Mutational variants of an antibody Fv against a DUF2922 domain-containing protein

The target was a DUF2922 domain-containing protein from Bacillota.

Target sequence: MSKSLVMSFFNEQGKKTSIKVENVKEGITDLEVKNAMTAIIAKNVFTSKSGDLKSIDAAHILDSSTTELQVK

Starting Fv, numbered sequentially along each chain: VH: QVQLVQSGAEVKKPGASVKVSCKASGYTFFLAEINWVRQAPGQGLEWMGWIWPLFGSTDYAQKVQGRVTMTADTSTSTAYMDLRSLRSDDTAVYYCARALVTDRGDIMDVWGQGTTVTVSS VL: DIVMTQTPLSLSVTPGQPASISCKSSQSIPPGSPSNNLYWYLQKPGQPPQLLIYEISNRFSGVPDRFSGSGSGTDFTLKISRVEAEDVGIYYCMQTHGSTATFGQGTKVEIK

Predicted complex (target, then binder):
Amino acid sequence: MSKSLVMSFFNEQGKKTSIKVENVKEGITDLEVKNAMTAIIAKNVFTSKSGDLKSIDAAHILDSSTTELQVK
Amino acid sequence: QVQLVQSGAEVKKPGASVKVSCKASGYTFFLAEINWVRQAPGQGLEWMGWIWPLFGSTDYAQKVQGRVTMTADTSTSTAYMDLRSLRSDDTAVYYCARALVTDRGDIMDVWGQGTTVTVSS
Amino acid sequence: DIVMTQTPLSLSVTPGQPASISCKSSQSIPPGSPSNNLYWYLQKPGQPPQLLIYEISNRFSGVPDRFSGSGSGTDFTLKISRVEAEDVGIYYCMQTHGSTATFGQGTKVEIK
Repeated sequence: MSKSLVMSFFNEQGKKTSIKVENVKEGITDLEVKNAMTAIIAKNVFTSKSGDLKSIDAAHILDSSTTELQVK
Repeated sequence: QVQLVQSGAEVKKPGASVKVSCKASGYTFFLAEINWVRQAPGQGLEWMGWIWPLFGSTDYAQKVQGRVTMTADTSTSTAYMDLRSLRSDDTAVYYCARALVTDRGDIMDVWGQGTTVTVSS
Repeated sequence: DIVMTQTPLSLSVTPGQPASISCKSSQSIPPGSPSNNLYWYLQKPGQPPQLLIYEISNRFSGVPDRFSGSGSGTDFTLKISRVEAEDVGIYYCMQTHGSTATFGQGTKVEIK
């Protein structure tokens, strides 16, 4: 089981851009994510291909699992 | 419960380097900055810089620019402050602090216990 | 380079009396900016600093209402309406400016 945090933003051209963080642990709170996304915009620490991030769109946890198949 | 636990006291000679560690627990380490603040004996607080573990991005106070490197290891939830070319006036207690950027300001809300670094010949 | 100047540098206060600490910045703080703001910290003897006031006048969680902050532009004030024994320590103002921060030199508060 692996979890990823996906943070989605609107950039200054109005396009959606996401930052994905893989292998996150349980216990991430909505407030922690909101504060981090606010900081990402305010400190301009990330540049998208089509401009700087301007506003928050959404965030979600992507929860994935893998089942190995026996093919040998 | 959010907690920052720092490495133990260090005694160094001028010209050496010191690396102070700050282990975080009780929150999502990569989502918040770690700031470093020092305090010389009988003196006030001096902000040194921050690191954001998510990006490895940093900014440093001009007074220490060129001598300090701040790093983070997300696998161990530990931040590090490496200060090189030590001088006697680097003798201080070094604190790490978690900083949160909120819509009401940038807050250093949880502090480590401090690490005493003594630089003497 | 921002310089934060506190006055006085030391206070000796009779218990139950008010105390007032001034903080003056070399750079104005624009209203409503989350990255350019003014804070107050207390460092009690033998402890790390703790946050008292953020955004000029907002008390942090658990801070008694005898602490109040005010000011604008370059001039800021922390007031303690009735000083108690537990209020002893060194008080620092701090300004954030973009991604950097600067502390004032501190004001030591003692009980006489």

All structures and outcomes described here were computed predictions, and binding was never measured.

Trial 1 introduced VH Leu31Val/Leu54Gln into the starting Fv, the initial working design. Leu31, in CDR-H1, lay against target Glu32, Val33 and Ala36, while Leu54, in CDR-H2, touched target Val21. Predicted affinity fell sharply, and the pair was dropped. The variant could not be placed reliably on the target. Shortening one hydrophobic side chain and making another polar could each have been costly, but their effects were not separated.

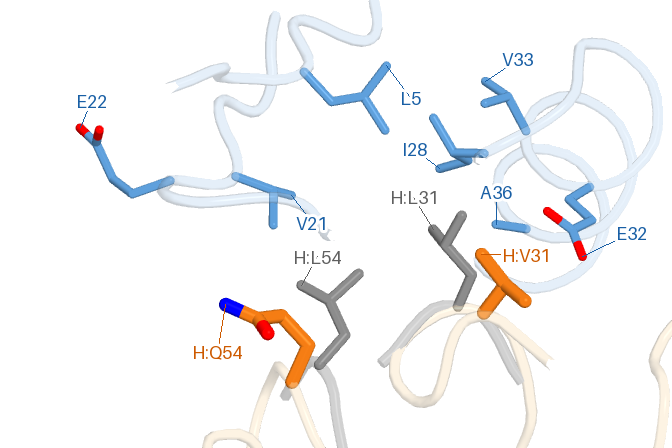
VH Leu31Val/Leu54Gln near target Val21, Glu32, Val33 and Ala36, with old side chains in gray, new ones in orange and target residues in blue. These views use one predicted model apiece and draw its polar contacts as dashes; the description keeps to bonds found in a majority of the models.

Trial 2 tested VH Leu31Phe, replacing the leucine that rested on the target helix at Glu32, Val33 and Ala36. The predicted effect was strongly negative, so leucine stayed. No dependable binding geometry emerged. A rigid aromatic ring may have been too bulky for the space beside the helix.

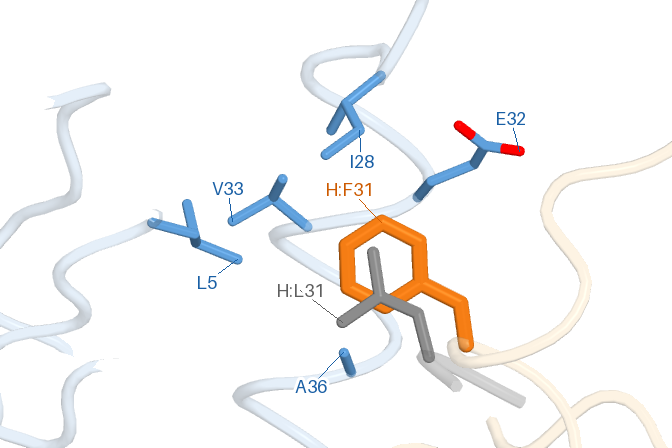
VH Leu31Phe with target Leu5, Ile28, Glu32, Val33 and Ala36.

In trial 3, VH Leu54Tyr changed the residue that met Val21 on a target strand. The mutation was predicted to weaken binding and was not kept. The contacts of the tyrosine remained uncertain, but its large, hydroxyl-bearing ring plausibly suited this aliphatic surface less well than leucine.

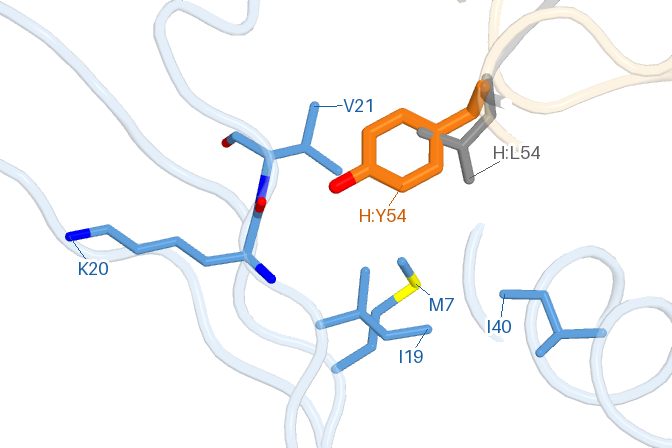
VH Leu54Tyr, laid onto the earlier design's pose, with target Met7, Ile19, Lys20, Val21 and Ile40.

Trial 4 made VH Ala32Ser at a CDR-H1 position with no stable contact to the target. Predicted affinity was essentially unchanged, and the working design retained alanine. Serine did not engage the target either, which probably explained why the added hydroxyl mattered so little.

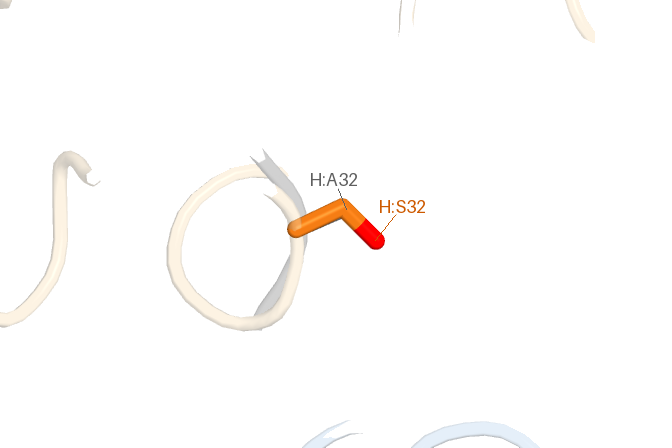
VH Ala32Ser, with no target residue close enough to be drawn.

Trial 5 examined VH Phe55Ile in CDR-H2, where the phenyl ring sat against target Ile40 and Val45. The predicted effect was negative, and the mutation was set aside. The modelled complex was too uncertain to assign contacts. Isoleucine preserved hydrophobicity, so the reach or flat face of the ring may have been what was missing.

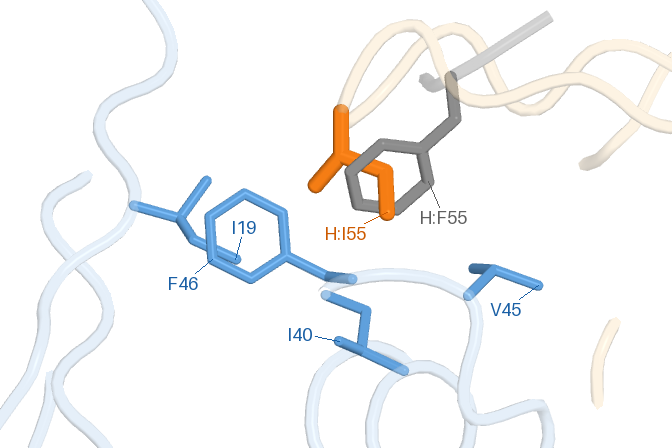
VH Phe55Ile with target Ile19, Ile40, Val45 and Phe46.

In trial 6, VH Phe55Val put a still smaller side chain in place of the ring touching target Ile40 and Val45. This was predicted to diminish binding, and phenylalanine remained. Again the Fv had no well-defined placement. Valine was probably too short to bridge the target helix and the loop that followed it.

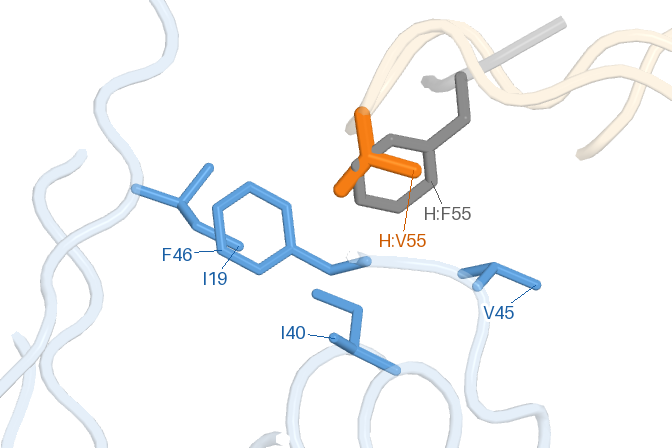
VH Phe55Val beside target Ile19, Ile40, Val45 and Phe46.

Trial 7, VH Phe55Tyr, added a hydroxyl to the same ring next to target Ile40 and Val45. Predicted affinity fell, leaving the working design as it was. No trustworthy contacts were obtained, although a polar group would be expected to sit poorly among these nonpolar side chains.

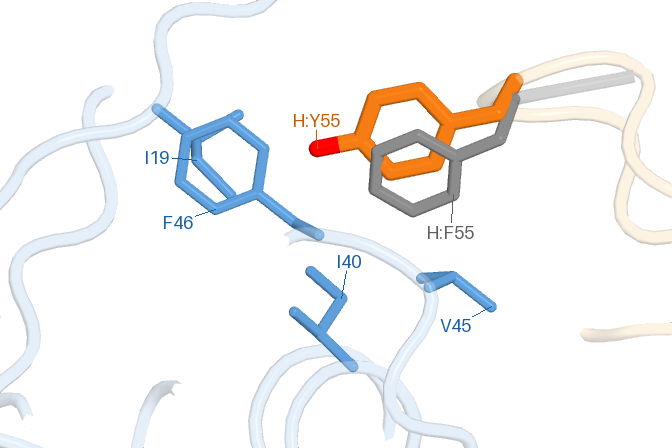
VH Phe55Tyr near target Ile19, Ile40, Val45 and Phe46.

Trial 8 tested VH Leu31Ile, exchanging the leucine on target Glu32, Val33 and Ala36 for its isomer. The mutation was predicted to weaken binding greatly and was discarded. The arrangement of the complex was unresolved. Since size and hydrophobicity were conserved, the position appeared to depend on the shape of leucine, which branches farther from the backbone.

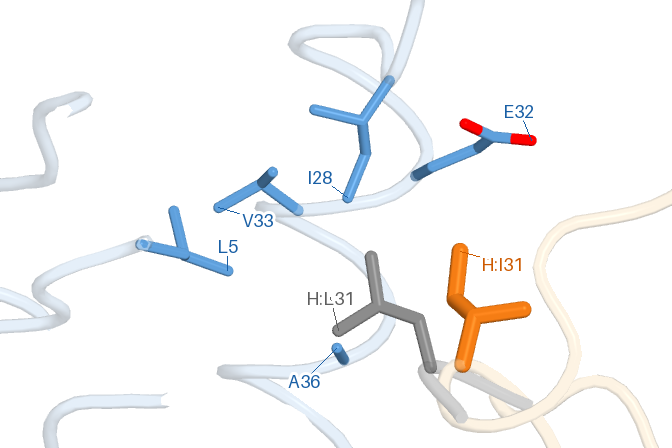
VH Leu31Ile with target Leu5, Ile28, Glu32, Val33 and Ala36.

Trial 9 introduced VL Ser99Trp in CDR-L3, where serine had made no consistent contact with the target. Predicted affinity rose, and the variant became the working design. Tryptophan lay against target Ala42 and Lys43. Its large indole likely reached helical surface that serine could not, covering the alanine methyl group and the aliphatic part of the lysine.

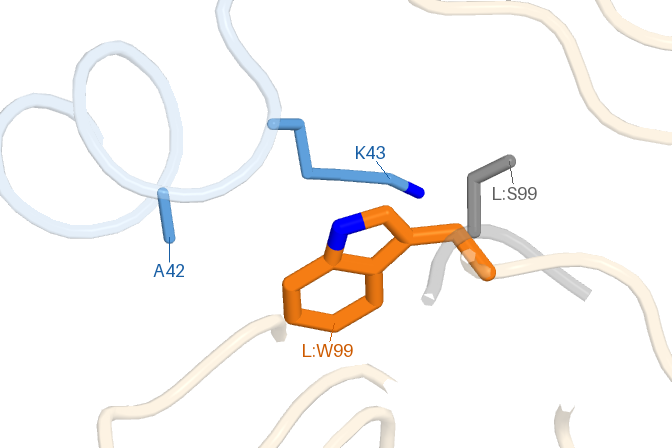
VL Ser99Trp with target Ala42 and Lys43.

In trial 10, VH Phe55His replaced a ring that now touched target Ile19, Ile40, Val45 and Phe46. The predicted effect was negative, and histidine was not adopted. It held on to Val45 and Phe46 but lost both isoleucines. Nearby, VH Trp52 traded target Ala36 for Lys43, and VH Leu54 picked up target Ile40. The smaller, more polar imidazole seemed to fill this hydrophobic patch incompletely.

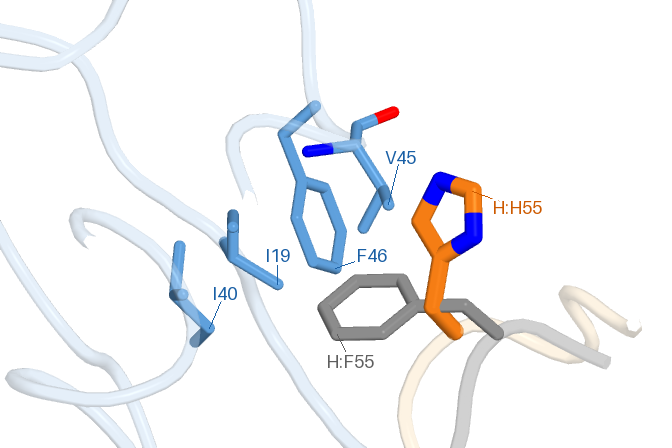
VH Phe55His with target Ile19, Ile40, Val45 and Phe46.

Trial 11, VH Leu54Val, shortened the side chain in contact with target Val21. Predicted affinity fell steeply, so leucine was retained. With no reliable model of the complex, the cause was unclear. Valine may have lacked the reach to meet the strand, and the earlier tyrosine result suggested that greater bulk was no substitute for the fit of leucine.

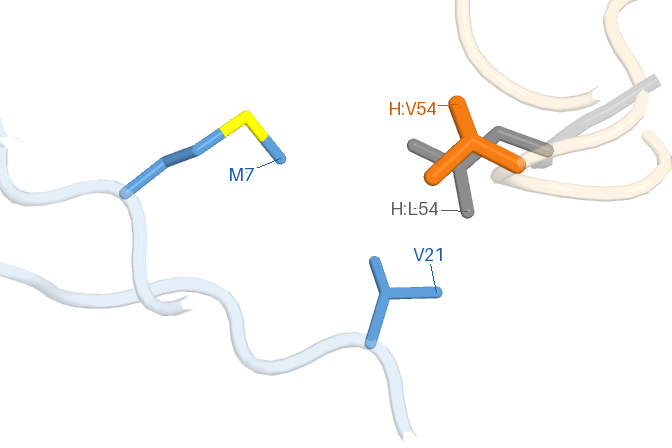
VH Leu54Val with target Met7 and Val21.

Trial 12 made VH Val101Phe in CDR-H3, where valine touched target Ala39 and Lys43. The mutation was predicted to boost binding and joined VL Ser99Trp in the working design. Phenylalanine kept those contacts and extended to target Thr38 and Ala42, while VH Trp50 lost contact with target Lys43. The short side chains on this face of the helix probably left room for a broad ring to bury more surface.

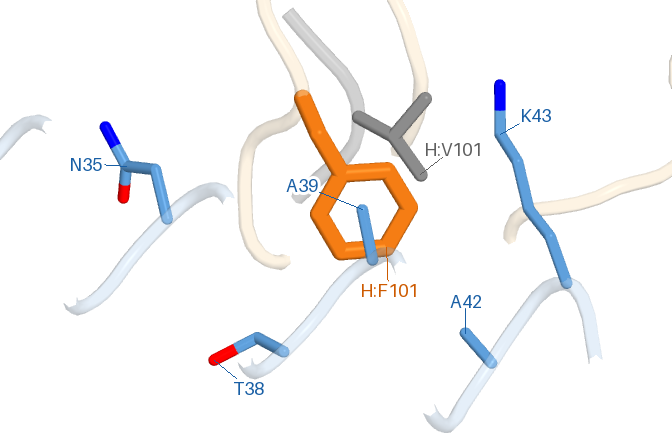
VH Val101Phe with target Asn35, Thr38, Ala39, Ala42 and Lys43.

Trial 13 combined VH Trp52Met/Leu100Val. Trp52, in CDR-H2, had covered target Ala36, Ala39, Ile40 and Val45, whereas Leu100, in CDR-H3, had no persistent partner on the target. The predicted effect was positive, and both mutations were carried forward. Met52 retained only Ala39 and Val45, and Val100 met target Asn35. In addition, VH Trp50 regained target Lys43 and VH Ser57 reached target Val45. The smaller side chains may have let the loops settle more favorably against the target, but neither mutation could be credited alone.

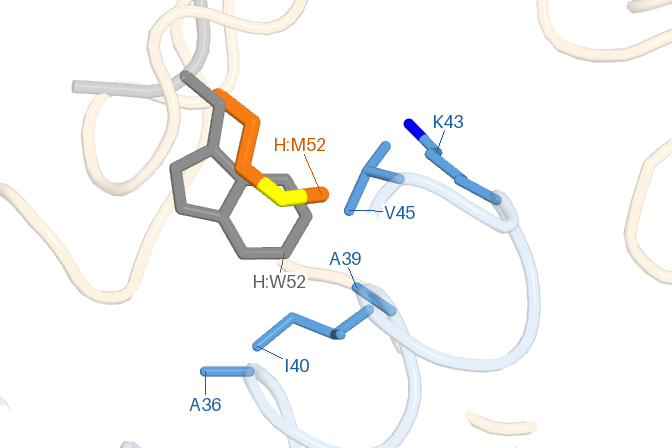
VH Trp52Met with target Ala36, Ala39, Ile40, Lys43 and Val45.

Trial 14 combined VH Tyr27Thr/Asp106Ile. Tyr27, in CDR-H1, only grazed target Glu32, and Asp106, in CDR-H3, formed a salt bridge with target Lys43. Together the mutations were predicted to diminish binding, and neither was kept. Thr27 made a hydrogen bond to Glu32 and VH Phe30 gained target Ile28, but Ile106 made no lasting contact and VH Glu33 no longer packed against Lys43. Loss of the salt bridge plausibly outweighed the gains, although neither mutation was tested singly.

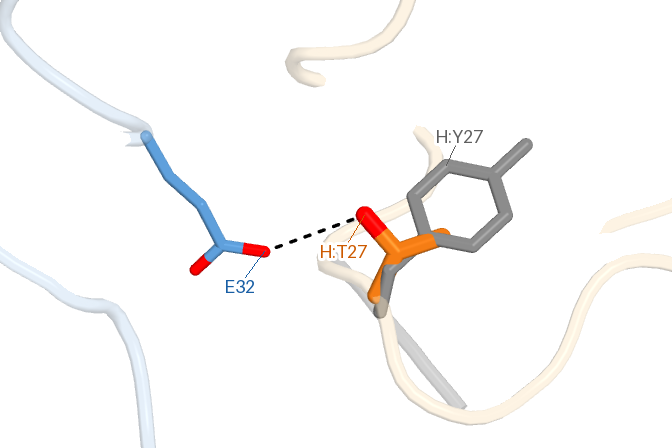
VH Tyr27Thr with target Glu32.

Trial 15 applied VH Phe55Tyr to the updated working design, in which the ring contacted target Ile19, Ile40, Val45 and Phe46. Predicted affinity fell, as in trial 7, and phenylalanine stayed. Tyrosine touched the same residues, so the contacts did not explain the result. One possibility was the cost of removing water from its hydroxyl in a nonpolar site.

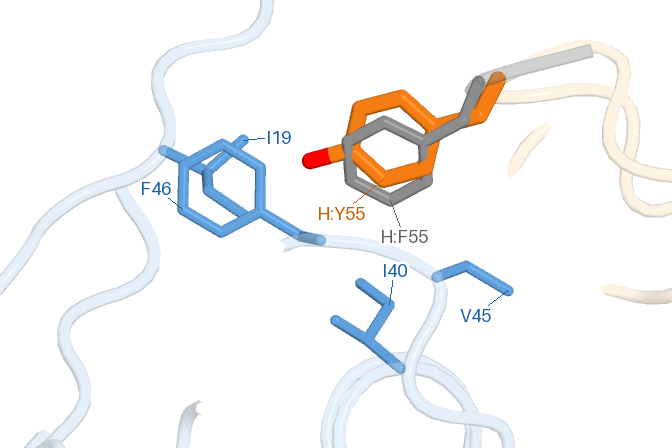
VH Phe55Tyr alongside target Ile19, Ile40, Val45 and Phe46.

The best design overall came from trial 13 and carried VH Trp52Met/Leu100Val/Val101Phe with VL Ser99Trp. It was predicted to bind far more strongly than the starting Fv, and its interface was modelled with confidence.

Final Fv: VH: QVQLVQSGAEVKKPGASVKVSCKASGYTFFLAEINWVRQAPGQGLEWMGWIMPLFGSTDYAQKVQGRVTMTADTSTSTAYMDLRSLRSDDTAVYYCARAVFTDRGDIMDVWGQGTTVTVSS VL: DIVMTQTPLSLSVTPGQPASISCKSSQSIPPGSPSNNLYWYLQKPGQPPQLLIYEISNRFSGVPDRFSGSGSGTDFTLKISRVEAEDVGIYYCMQTHGWTATFGQGTKVEIK

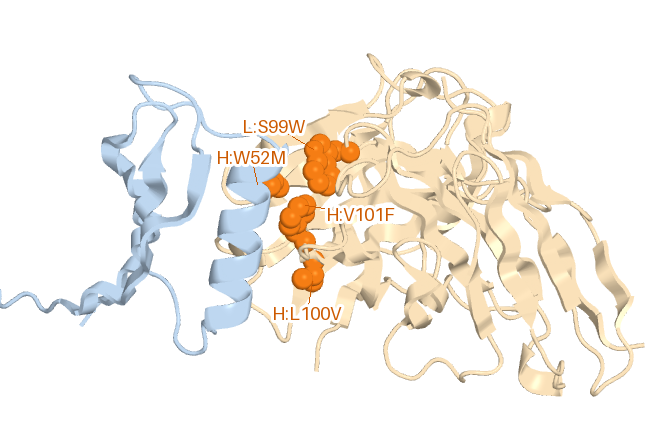
The whole final complex, with the target in pale blue, the Fv in pale orange and side chains that differ from the start as orange spheres.

Taken together, the predictions favored a largely hydrophobic interface with closely matched side-chain shapes. Leucine was preferred at VH 31, against target Leu5, Glu32, Val33 and Ala36, and at VH 54, against target Val21. Phenylalanine was preferred at VH 55, in the patch formed by target Ile19, Ile40, Val45 and Phe46. Large aromatics were favored farther along the target helix, with VH Phe101 over Thr38, Ala39 and Ala42, and VL Trp99 over Ala42 and Lys43. VH Met52 and Val100 were favored as a pair.

Polar contacts flanked this surface in the model: VH Glu33 and Asp106 formed salt bridges with target Lys43, and VH Thr28 hydrogen-bonded to target Glu32. VH Phe30 added nonpolar contact with target Leu5, Val21 and Val24, although VH positions 28, 30 and 33 were never varied. The predictions argued against β-branched or aromatic replacements at VH 31 and 54, against smaller or more polar residues at VH 55 and, more tentatively, against removing the negative charge at VH 106.